# Notebook: a heavy- and light-chain interface on an Exiguobacterium DUF4362 protein

The target was a DUF4362 domain-containing protein from Exiguobacterium, possibly shown as one domain of the full protein. The binder was an antibody Fv, a paired heavy-chain and light-chain variable region. Structures and outcomes here were all computed: each verdict records how a structure prediction model saw the interface, and nothing was measured at the bench. Residues are numbered sequentially along each chain shown.

Target sequence: MRKRIYLLFGVGILMLAGCASNDYPSEEAIKNGDIVTTPERANVDQFETFLQRVEANKKDTIRITNYTTEGDAILEDITYDGKQFVYSLDSSRDEYCSQADDREKEVCRNMQKKAENEGYVFTLTDCQEGQDHIVFTARPGELSDR

Starting design: VH: EVQLEQSGAELMKPGASVKISCKATGYTFKYYNAEWIKQRPGHSLEWIGEINITKGFTYYNEKVKGKVTFTADASSNTAYMQLSSLTSEDSAVYYCARALFVISYWGQGTTLTVSS VL: DIELTQSPATLSVTPGDSVSLSCRASQSVKNALHWYQQKSHESPRLLIKYTSTLESGIPSRFSGSGSGTDFTLSINSVETEDFGVYFCQQNLTAPQTFGGGTKLDIK

Co-folded model of the target and the binder:
Amino acid sequence: MRKRIYLLFGVGILMLAGCASNDYPSEEAIKNGDIVTTPERANVDQFETFLQRVEANKKDTIRITNYTTEGDAILEDITYDGKQFVYSLDSSRDEYCSQADDREKEVCRNMQKKAENEGYVFTLTDCQEGQDHIVFTARPGELSDR
Amino acid sequence: EVQLEQSGAELMKPGASVKISCKATGYTFKYYNAEWIKQRPGHSLEWIGEINITKGFTYYNEKVKGKVTFTADASSNTAYMQLSSLTSEDSAVYYCARALFVISYWGQGTTLTVSS
Amino acid sequence: DIELTQSPATLSVTPGDSVSLSCRASQSVKNALHWYQQKSHESPRLLIKYTSTLESGIPSRFSGSGSGTDFTLSINSVETEDFGVYFCQQNLTAPQTFGGGTKLDIK
């Protein structure tokens, strides 16, 4: 029968979204609004915006993306769901397109802000796996001091 | 009370490998970066790179790419730097340090001498 | 890489003099410029962080100023314990870099 008619068309079309480039260059991350801290700091003010939404009990998600010397992206996602934080870490820059969502997720019930050396350290605490996570270190002058 | 205690001086032949240790006490080691700095006699300080202890991320100076490897053992509060394929240019004092916003606590240094 | 150029290379002074050490960056480092002191056979010691903030335990005769590309470490009334080498360092952009140092000698 007519196997050549092109389930290839249907399958190819359905797969388009899952097979974009595996690279995640820093210019793309910055344009997407990711916070980048290594090798150069960009969009760090977006962390303050996230904190304001958490304080208002509003859902929000941020991504902190950092790069190795080789240019491999390391992604940390923090979602506030209106009650708790969901933390995930993706350290594989060559993750398959379809595996972007395979990151392990961990629920943490609180975020602690601690002043250190005129900057601030933000830590997710009361986490499911029992391990605290330092998620962002705001350097002097990067956040409003209020 | 913050201390970074480094392993002792090393005398090595060209082509060998060496691993320098840095044991941390007086703070929660795994929540901070460990930094590595090289100083040749009479020269300035050269940043080698850093390791994020909790996440395992490393960033190396391009100038040392392929020469150094950072590892850490959070259970023993010890960071390590391995140097491979040693040459006389690797003869220096190597420091480990702790950083959160700035390098502020330094180990005592480890002298590496590479001679034929 | 961001190059830090320190001047002068050596500065000879008498205790009680006031001095200024210069650090110039090849591009803006904003306020992410720090100063270290290294005495003979010792590890470096942090003096000034983020341009002008004194590290805890550092005498108030030390001060830092500047912004962007031009920075100064000042020592008001140098004491004998201040002789040694001073390095500036930036950590805005990786790789972090150090200046070549200024040696403060007794005249």

In the starting model, the heavy-chain covered most of the site. In CDR-H2, Phe57 sat against target Ile74 and Leu89, Tyr59 lay across the target's Thr38, Pro39, Tyr67, Thr68 and Thr69, and Lys55 formed a salt bridge with target Glu76. In CDR-H3, Phe101 reached a broad patch from target Glu116 to Arg139. The light-chain worked the edge, with Tyr50 against target Arg139 and Pro140, and Ala94 paired backbone to backbone with target Pro39. This was the first working design.

## 1. Heavy-chain 101 and light-chain 50

This mutant carried heavy-chain phenylalanine 101 to serine, in CDR-H3, and light-chain tyrosine 50 to glutamine, in CDR-L2. Predicted affinity increased, and both mutations entered the working design. Phe101 had touched eight target residues; Ser101 kept only Arg139, which it also met through a backbone hydrogen bond. Gln50 still contacted Arg139 and Pro140. Elsewhere, heavy-chain Arg98 gained a salt bridge with target Glu118. That pairing of opposite charges may have offset the lost ring, though the two mutations were not separated.

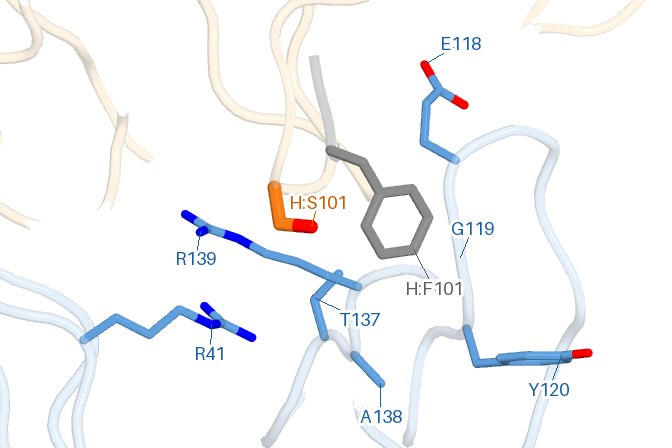
Heavy-chain phenylalanine 101 to serine, old side chain gray, new one orange, and target residues blue, including Glu118, Thr137 and Arg139. Here and below, any dashes link polar atoms that lie close in one sampled model; some don't hold up in repeat predictions, and the text doesn't count them.

## 2. Heavy-chain 31 and 57, light-chain 94

Three mutations were combined: heavy-chain tyrosine 31 to tryptophan in CDR-H1, heavy-chain phenylalanine 57 to serine in CDR-H2, and light-chain alanine 94 to arginine in CDR-L3. Predicted affinity decreased sharply, so the working design stayed as it was. Before the change, Tyr31 touched target Lys114, Glu116 and Ile134, Phe57 lay on Ile74, and Ala94 held Pro39. The model gave no reliable placement for the replacements, so there were no new contacts to compare. Serine is small and polar, and probably a poor substitute for a ring beside Ile74, but the blame could not be divided among the three.

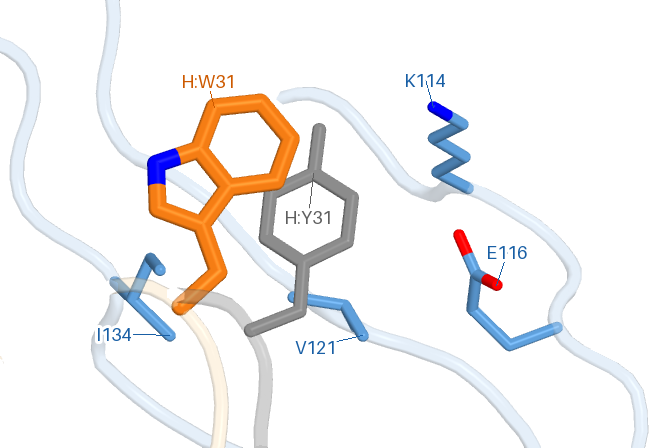
Heavy-chain tyrosine 31 to tryptophan, with the variant laid onto the earlier design's pose near target Lys114, Glu116, Val121 and Ile134.

## 3. Heavy-chain 57 and 101

Here heavy-chain phenylalanine 57 again became serine, alongside heavy-chain serine 101 to phenylalanine. The result was a large decrease in predicted affinity, and neither mutation was kept. The second change restored the residue the starting design had carried at 101, where the model had placed it well. This time the binding pose was not trustworthy. The loss of Phe57's greasy ring next to target Ile74 was therefore the likelier culprit, an inference rather than an isolated result.

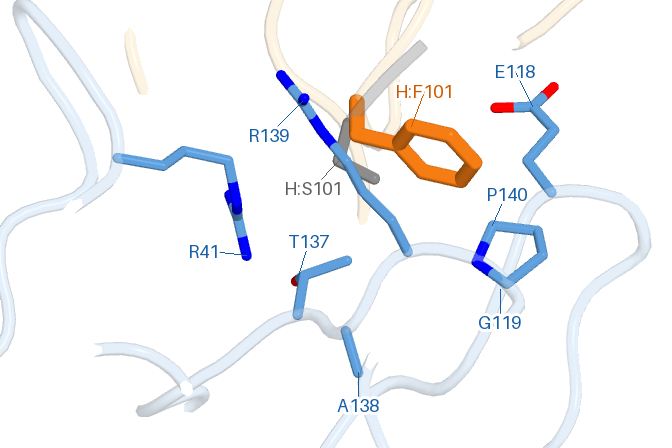
Heavy-chain serine 101 to phenylalanine, shown with target residues including Arg41, Glu118, Thr137 and Arg139.

## 4. Light-chain 50 and 93

The mutations were light-chain glutamine 50 to tyrosine, which returned CDR-L2 to its starting residue, and light-chain threonine 93 to lysine in CDR-L3. Predicted affinity increased, and the pair was carried forward. Tyr50 touched the same target residues as Gln50, Arg139 and Pro140. Thr93 had only grazed Pro39 and Glu40, whereas Lys93 settled against Glu40. A positive side chain plausibly suits that acidic residue. Contacts with target Glu118 also shifted: light-chain Lys49 gained a salt bridge to it as heavy-chain Arg98 lost its own.

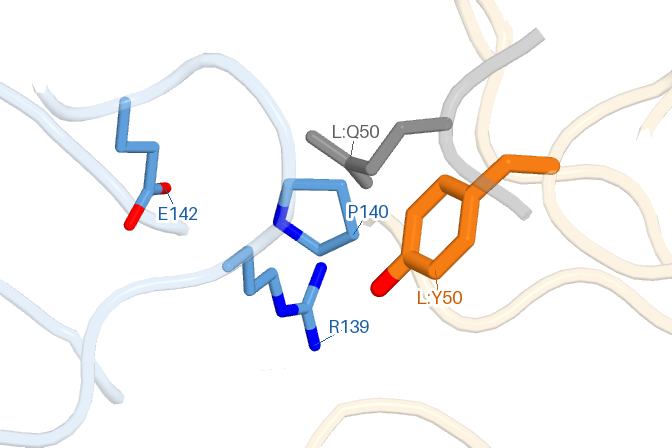
Light-chain glutamine 50 to tyrosine, with target Arg139, Pro140 and Glu142 drawn.

## 5. Heavy-chain 54

A single mutation was made, heavy-chain threonine 54 to serine in CDR-H2. It was enough for predicted affinity to increase, and Ser54 joined the working design. Because nothing else changed, the gain belonged to this mutation. Its own contacts explained little: both residues made only slight contact with target Ile134. At a distance, the salt bridge to target Glu118 passed back from light-chain Lys49 to heavy-chain Arg98, and heavy-chain Leu100 added a backbone hydrogen bond to the same glutamate. Why removing one methyl group should do this was not clear.

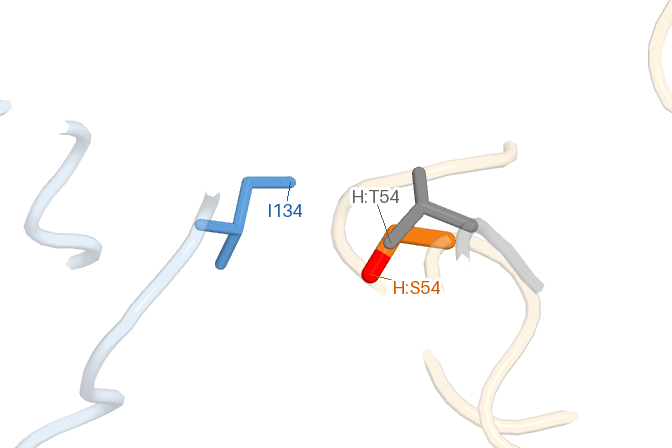
Heavy-chain threonine 54 to serine beside target Ile134.

## 6. Heavy-chain 54 and 59, light-chain 92

This mutant combined heavy-chain serine 54 to proline, heavy-chain tyrosine 59 to isoleucine, and light-chain leucine 92 to phenylalanine. Predicted affinity decreased, and the working design was unchanged. Pro54 rested more fully on target Ile134, and Phe92 touched Glu40. The marked loss was at 59, where tyrosine's five target contacts shrank to Thr38 alone. Isoleucine is smaller and has neither ring nor hydroxyl, which may explain the decline, although the other two mutations could have contributed.

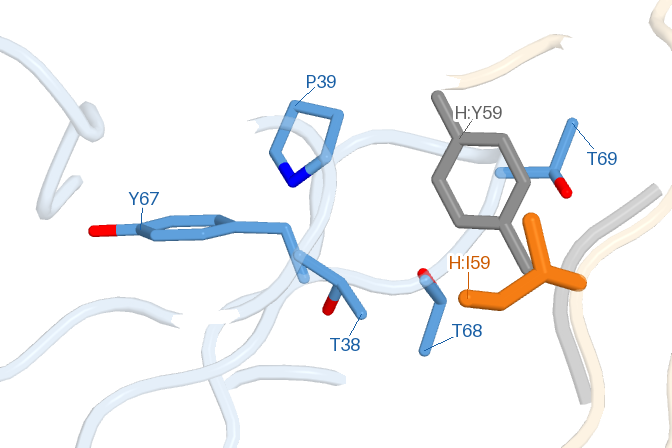
Heavy-chain tyrosine 59 to isoleucine, with target Thr38, Pro39, Tyr67, Thr68 and Thr69 drawn.

## 7. Light-chain 92 and 94

Two CDR-L3 positions changed together: light-chain leucine 92 to lysine and light-chain alanine 94 to lysine. Predicted affinity increased, and both lysines were retained. Leu92 had made only glancing contact with the target; Lys92 formed a salt bridge with target Glu40. Lys94 kept the backbone pairing with Pro39 and added contact and a hydrogen bond to Thr38. Long, positively charged side chains may suit this polar, partly acidic edge, but the pair did not show which lysine mattered more.

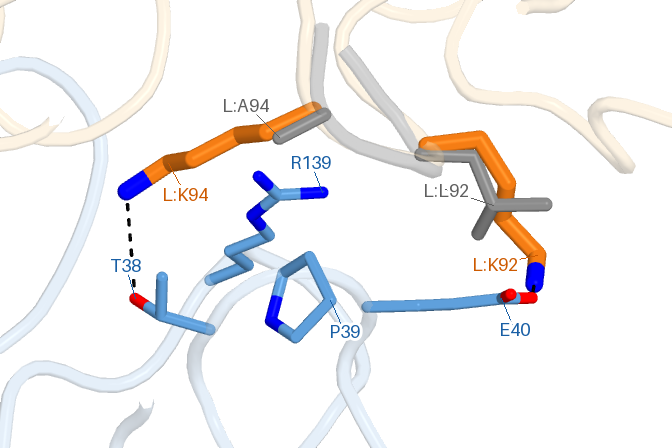
Light-chain alanine 94 to lysine and leucine 92 to lysine, with target Thr38, Pro39, Glu40 and Arg139 drawn.

## 8. Heavy-chain 31 and 57

The mutations were heavy-chain tyrosine 31 to glutamine and heavy-chain phenylalanine 57 to leucine. Predicted affinity held roughly level, so the working design was not replaced. Gln31 exchanged some of tyrosine's packing for hydrogen bonds to target Lys114 and Glu116, while touching Val121 and Ile134. Leu57 kept Ile74 but lost Leu89. Leucine is still greasy, which may be why the site tolerated it; a hidden gain and loss could also have cancelled.

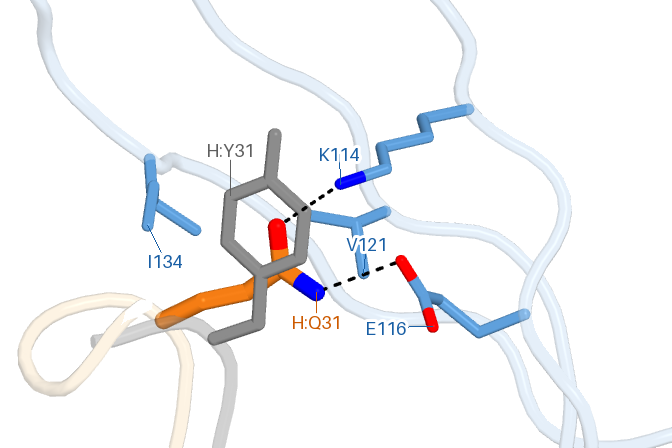
Heavy-chain tyrosine 31 to glutamine, with target Lys114, Glu116, Val121 and Ile134 drawn.

## 9. Light-chain 91

Light-chain asparagine 91 to aspartate, in CDR-L3, was tested alone. Predicted affinity was essentially unchanged, and Asn91 stayed for the time being. Asp91 preserved the backbone hydrogen bond to target Arg139 and added a salt bridge to it. The opposite charges match well, yet heavy-chain Lys65 lost its contact with target Glu70. The extra charge pair was therefore not sufficient by itself to move the prediction.

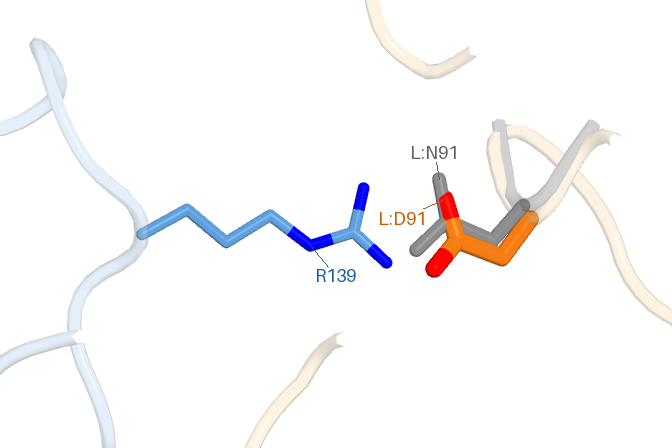
Light-chain asparagine 91 to aspartate, facing target Arg139.

## 10. Heavy-chain 57 and light-chain 92

Heavy-chain phenylalanine 57 to tryptophan was paired with light-chain lysine 92 to isoleucine. There was no clear shift in predicted affinity, and the working design remained in place. Trp57 held Ile74 and reached Asn66 and Glu76, but gave up Leu89. Ile92 lost the salt bridge with Glu40 and kept only marginal contact. A large aromatic side chain seemed acceptable at 57, perhaps because it still covered Ile74. The salt bridge at 92 did not look indispensable, though the paired mutation may have masked a cost.

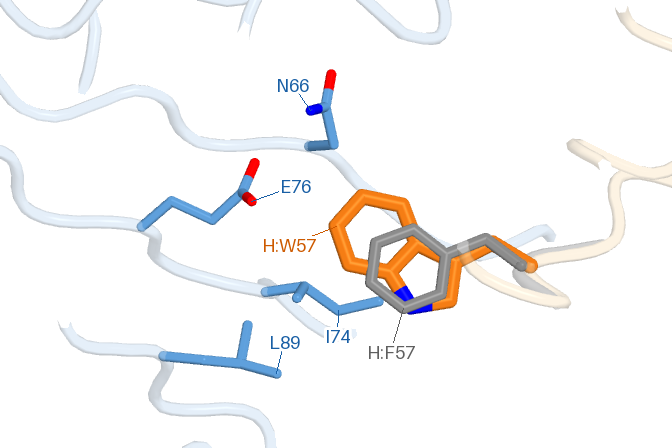
Heavy-chain phenylalanine 57 to tryptophan, with target Asn66, Ile74, Glu76 and Leu89 drawn.

## 11. Heavy-chain 57 and 59, light-chain 50

This mutant held heavy-chain phenylalanine 57 to glutamate, heavy-chain tyrosine 59 to tryptophan, and light-chain tyrosine 50 to phenylalanine. Predicted affinity decreased by a wide margin, and all three were dropped. The earlier residues had covered Ile74 and Leu89, the Thr38 to Thr69 surface, and Arg139 with Pro140, respectively. None of the replacements had a dependable modelled position. Glutamate at 57 was the most obvious mismatch, since it would put a negative charge against greasy target residues, but the other mutations were not cleared.

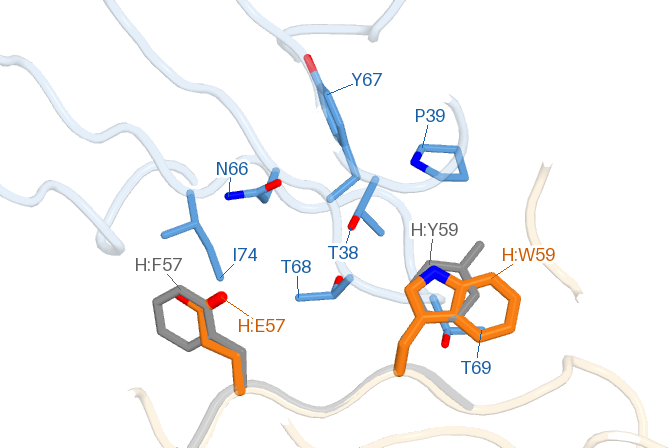
Heavy-chain tyrosine 59 to tryptophan and phenylalanine 57 to glutamate, laid onto the earlier design's pose near target residues including Thr38, Tyr67, Thr69 and Ile74.

## 12. Heavy-chain 101, light-chain 32 and 91

Three mutations came together: heavy-chain serine 101 to phenylalanine, light-chain alanine 32 to leucine in CDR-L1, and light-chain asparagine 91 to aspartate. Predicted affinity increased, and all three entered the working design. Ser101 had touched only target Arg139; Phe101 also reached Arg41, Thr137 and Ala138. Leu32 improved on alanine's faint contact with Arg139, and Asp91 again formed its salt bridge there. Since Asp91 alone had been neutral, the gain probably needed the larger side chains at 101, 32 or both.

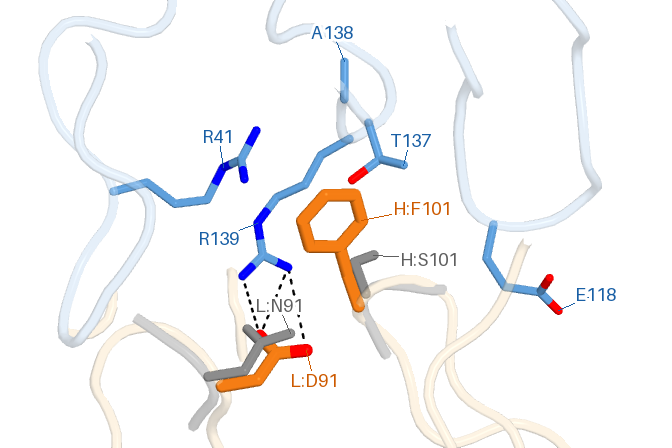
Heavy-chain serine 101 to phenylalanine and light-chain asparagine 91 to aspartate, with target residues including Arg41, Thr137 and Arg139.

## 13. Heavy-chain 30, light-chain 91 and 92

The mutations were heavy-chain lysine 30 to leucine in CDR-H1, light-chain aspartate 91 to serine, and light-chain lysine 92 to aspartate. Predicted affinity decreased, and the working design stood. Leu30 had weaker contact with target Ile134 than Lys30. Ser91 lost both the backbone hydrogen bond and the salt bridge to Arg139, while Asp92 lost the salt bridge to Glu40. Placing a negative charge near that glutamate was probably unfavorable, even though light-chain Lys93 formed a salt bridge with it instead.

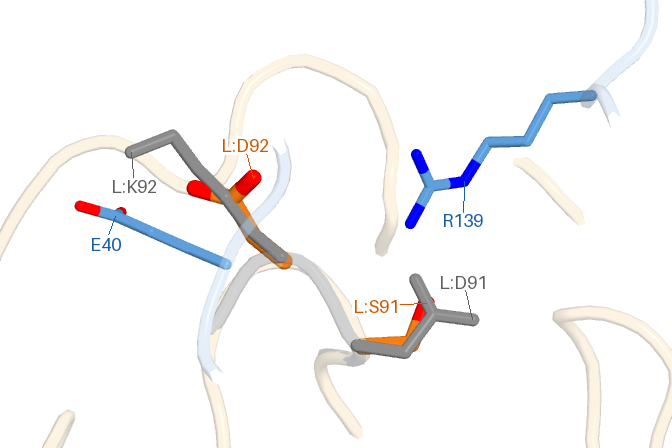
Light-chain lysine 92 to aspartate and aspartate 91 to serine, near target Glu40 and Arg139.

## 14. Heavy-chain 32 and 101

Heavy-chain tyrosine 32 to glycine, in CDR-H1, was joined with heavy-chain phenylalanine 101 to aspartate. Predicted affinity decreased greatly, and neither mutation was adopted. Tyr32 had contacted and hydrogen-bonded target Glu116, and Phe101 had covered Arg41, Thr137, Ala138 and Arg139. The model no longer gave a credible interface. Glycine has no side chain to replace tyrosine's contacts, a likely part of the cost. Serine had been accepted at 101 earlier, so losing the ring there did not explain the collapse by itself.

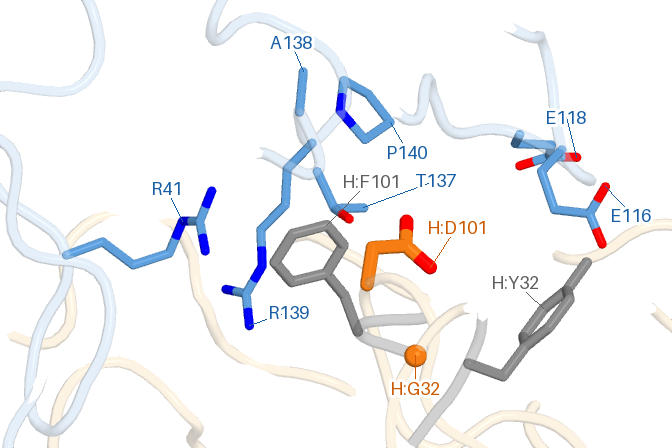
Heavy-chain phenylalanine 101 to aspartate and tyrosine 32 to glycine, with target residues including Arg41, Glu116, Thr137 and Arg139.

## 15. Heavy-chain 104 and light-chain 32

This mutant paired heavy-chain serine 104 to asparagine, in CDR-H3, with light-chain leucine 32 to glutamate. Predicted affinity decreased, leaving the working design intact. Ser104 had hydrogen-bonded target Glu118; Asn104 turned to Asn117 instead. Glu32 gained a salt bridge with Arg139, but heavy-chain Arg98 lost its salt bridge with Glu118, and Lys55 lost its contacts with target Val135. The new charge pair evidently did not compensate, and the contacts did not show which mutation was responsible.

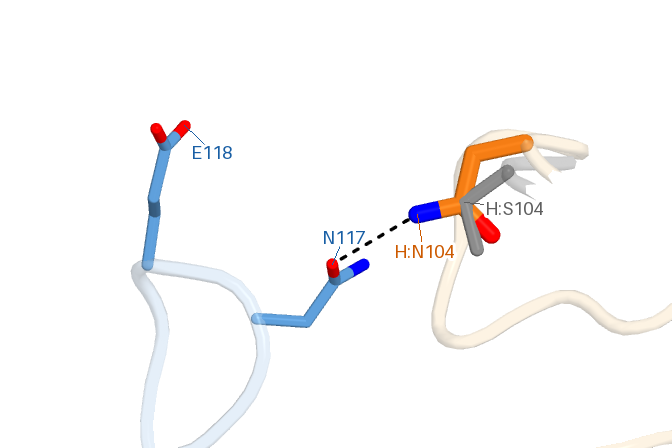
Heavy-chain serine 104 to asparagine, with target Asn117 and Glu118 drawn.

## The best design

The working design from mutant 12 finished as the overall best, with predicted affinity far above the start. It differed by heavy-chain Ser54 and light-chain Leu32, Asp91, Lys92, Lys93 and Lys94; heavy-chain 101 and light-chain 50 had returned to their original residues.

Final design: VH: EVQLEQSGAELMKPGASVKISCKATGYTFKYYNAEWIKQRPGHSLEWIGEINISKGFTYYNEKVKGKVTFTADASSNTAYMQLSSLTSEDSAVYYCARALFVISYWGQGTTLTVSS VL: DIELTQSPATLSVTPGDSVSLSCRASQSVKNLLHWYQQKSHESPRLLIKYTSTLESGIPSRFSGSGSGTDFTLSINSVETEDFGVYFCQQDKKKPQTFGGGTKLDIK

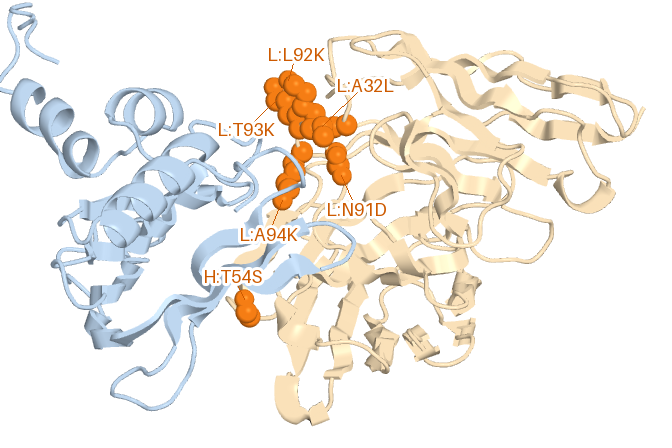
The whole final complex, target pale blue and binder pale orange, with side chains that differ from the start as orange spheres.

## What this target wants from a binder

The predictions favored a greasy heavy-chain residue at 57 to cover target Ile74. Phenylalanine served best, leucine and tryptophan appeared in neutral mutants, and serine and glutamate appeared only in steep losses. Tyrosine was favored at heavy-chain 59, where its broad contacts were not matched by isoleucine, and tryptophan came in a failed combination. Tyr32 looked worth keeping for Glu116, while position 31 tolerated glutamine.

Serine at heavy-chain 54 had the clearest support, having been tested alone. Position 101 was less settled: phenylalanine and serine each appeared in improved mutants, so neighboring residues probably mattered, while aspartate was best avoided.

On the light-chain, lysines at 92, 93 and 94 suited the edge around Thr38 and Glu40, though their separate shares were unknown. Arginine at 94 appeared only in a failed combination, and aspartate at 92 was a poor prospect. Near Arg139, leucine at 32 looked preferable to glutamate, and aspartate at 91 was acceptable but neutral alone. The broader lesson was to match charge at the edges, keep greasy and aromatic contacts at the center, and not expect one new salt bridge to repay losses elsewhere.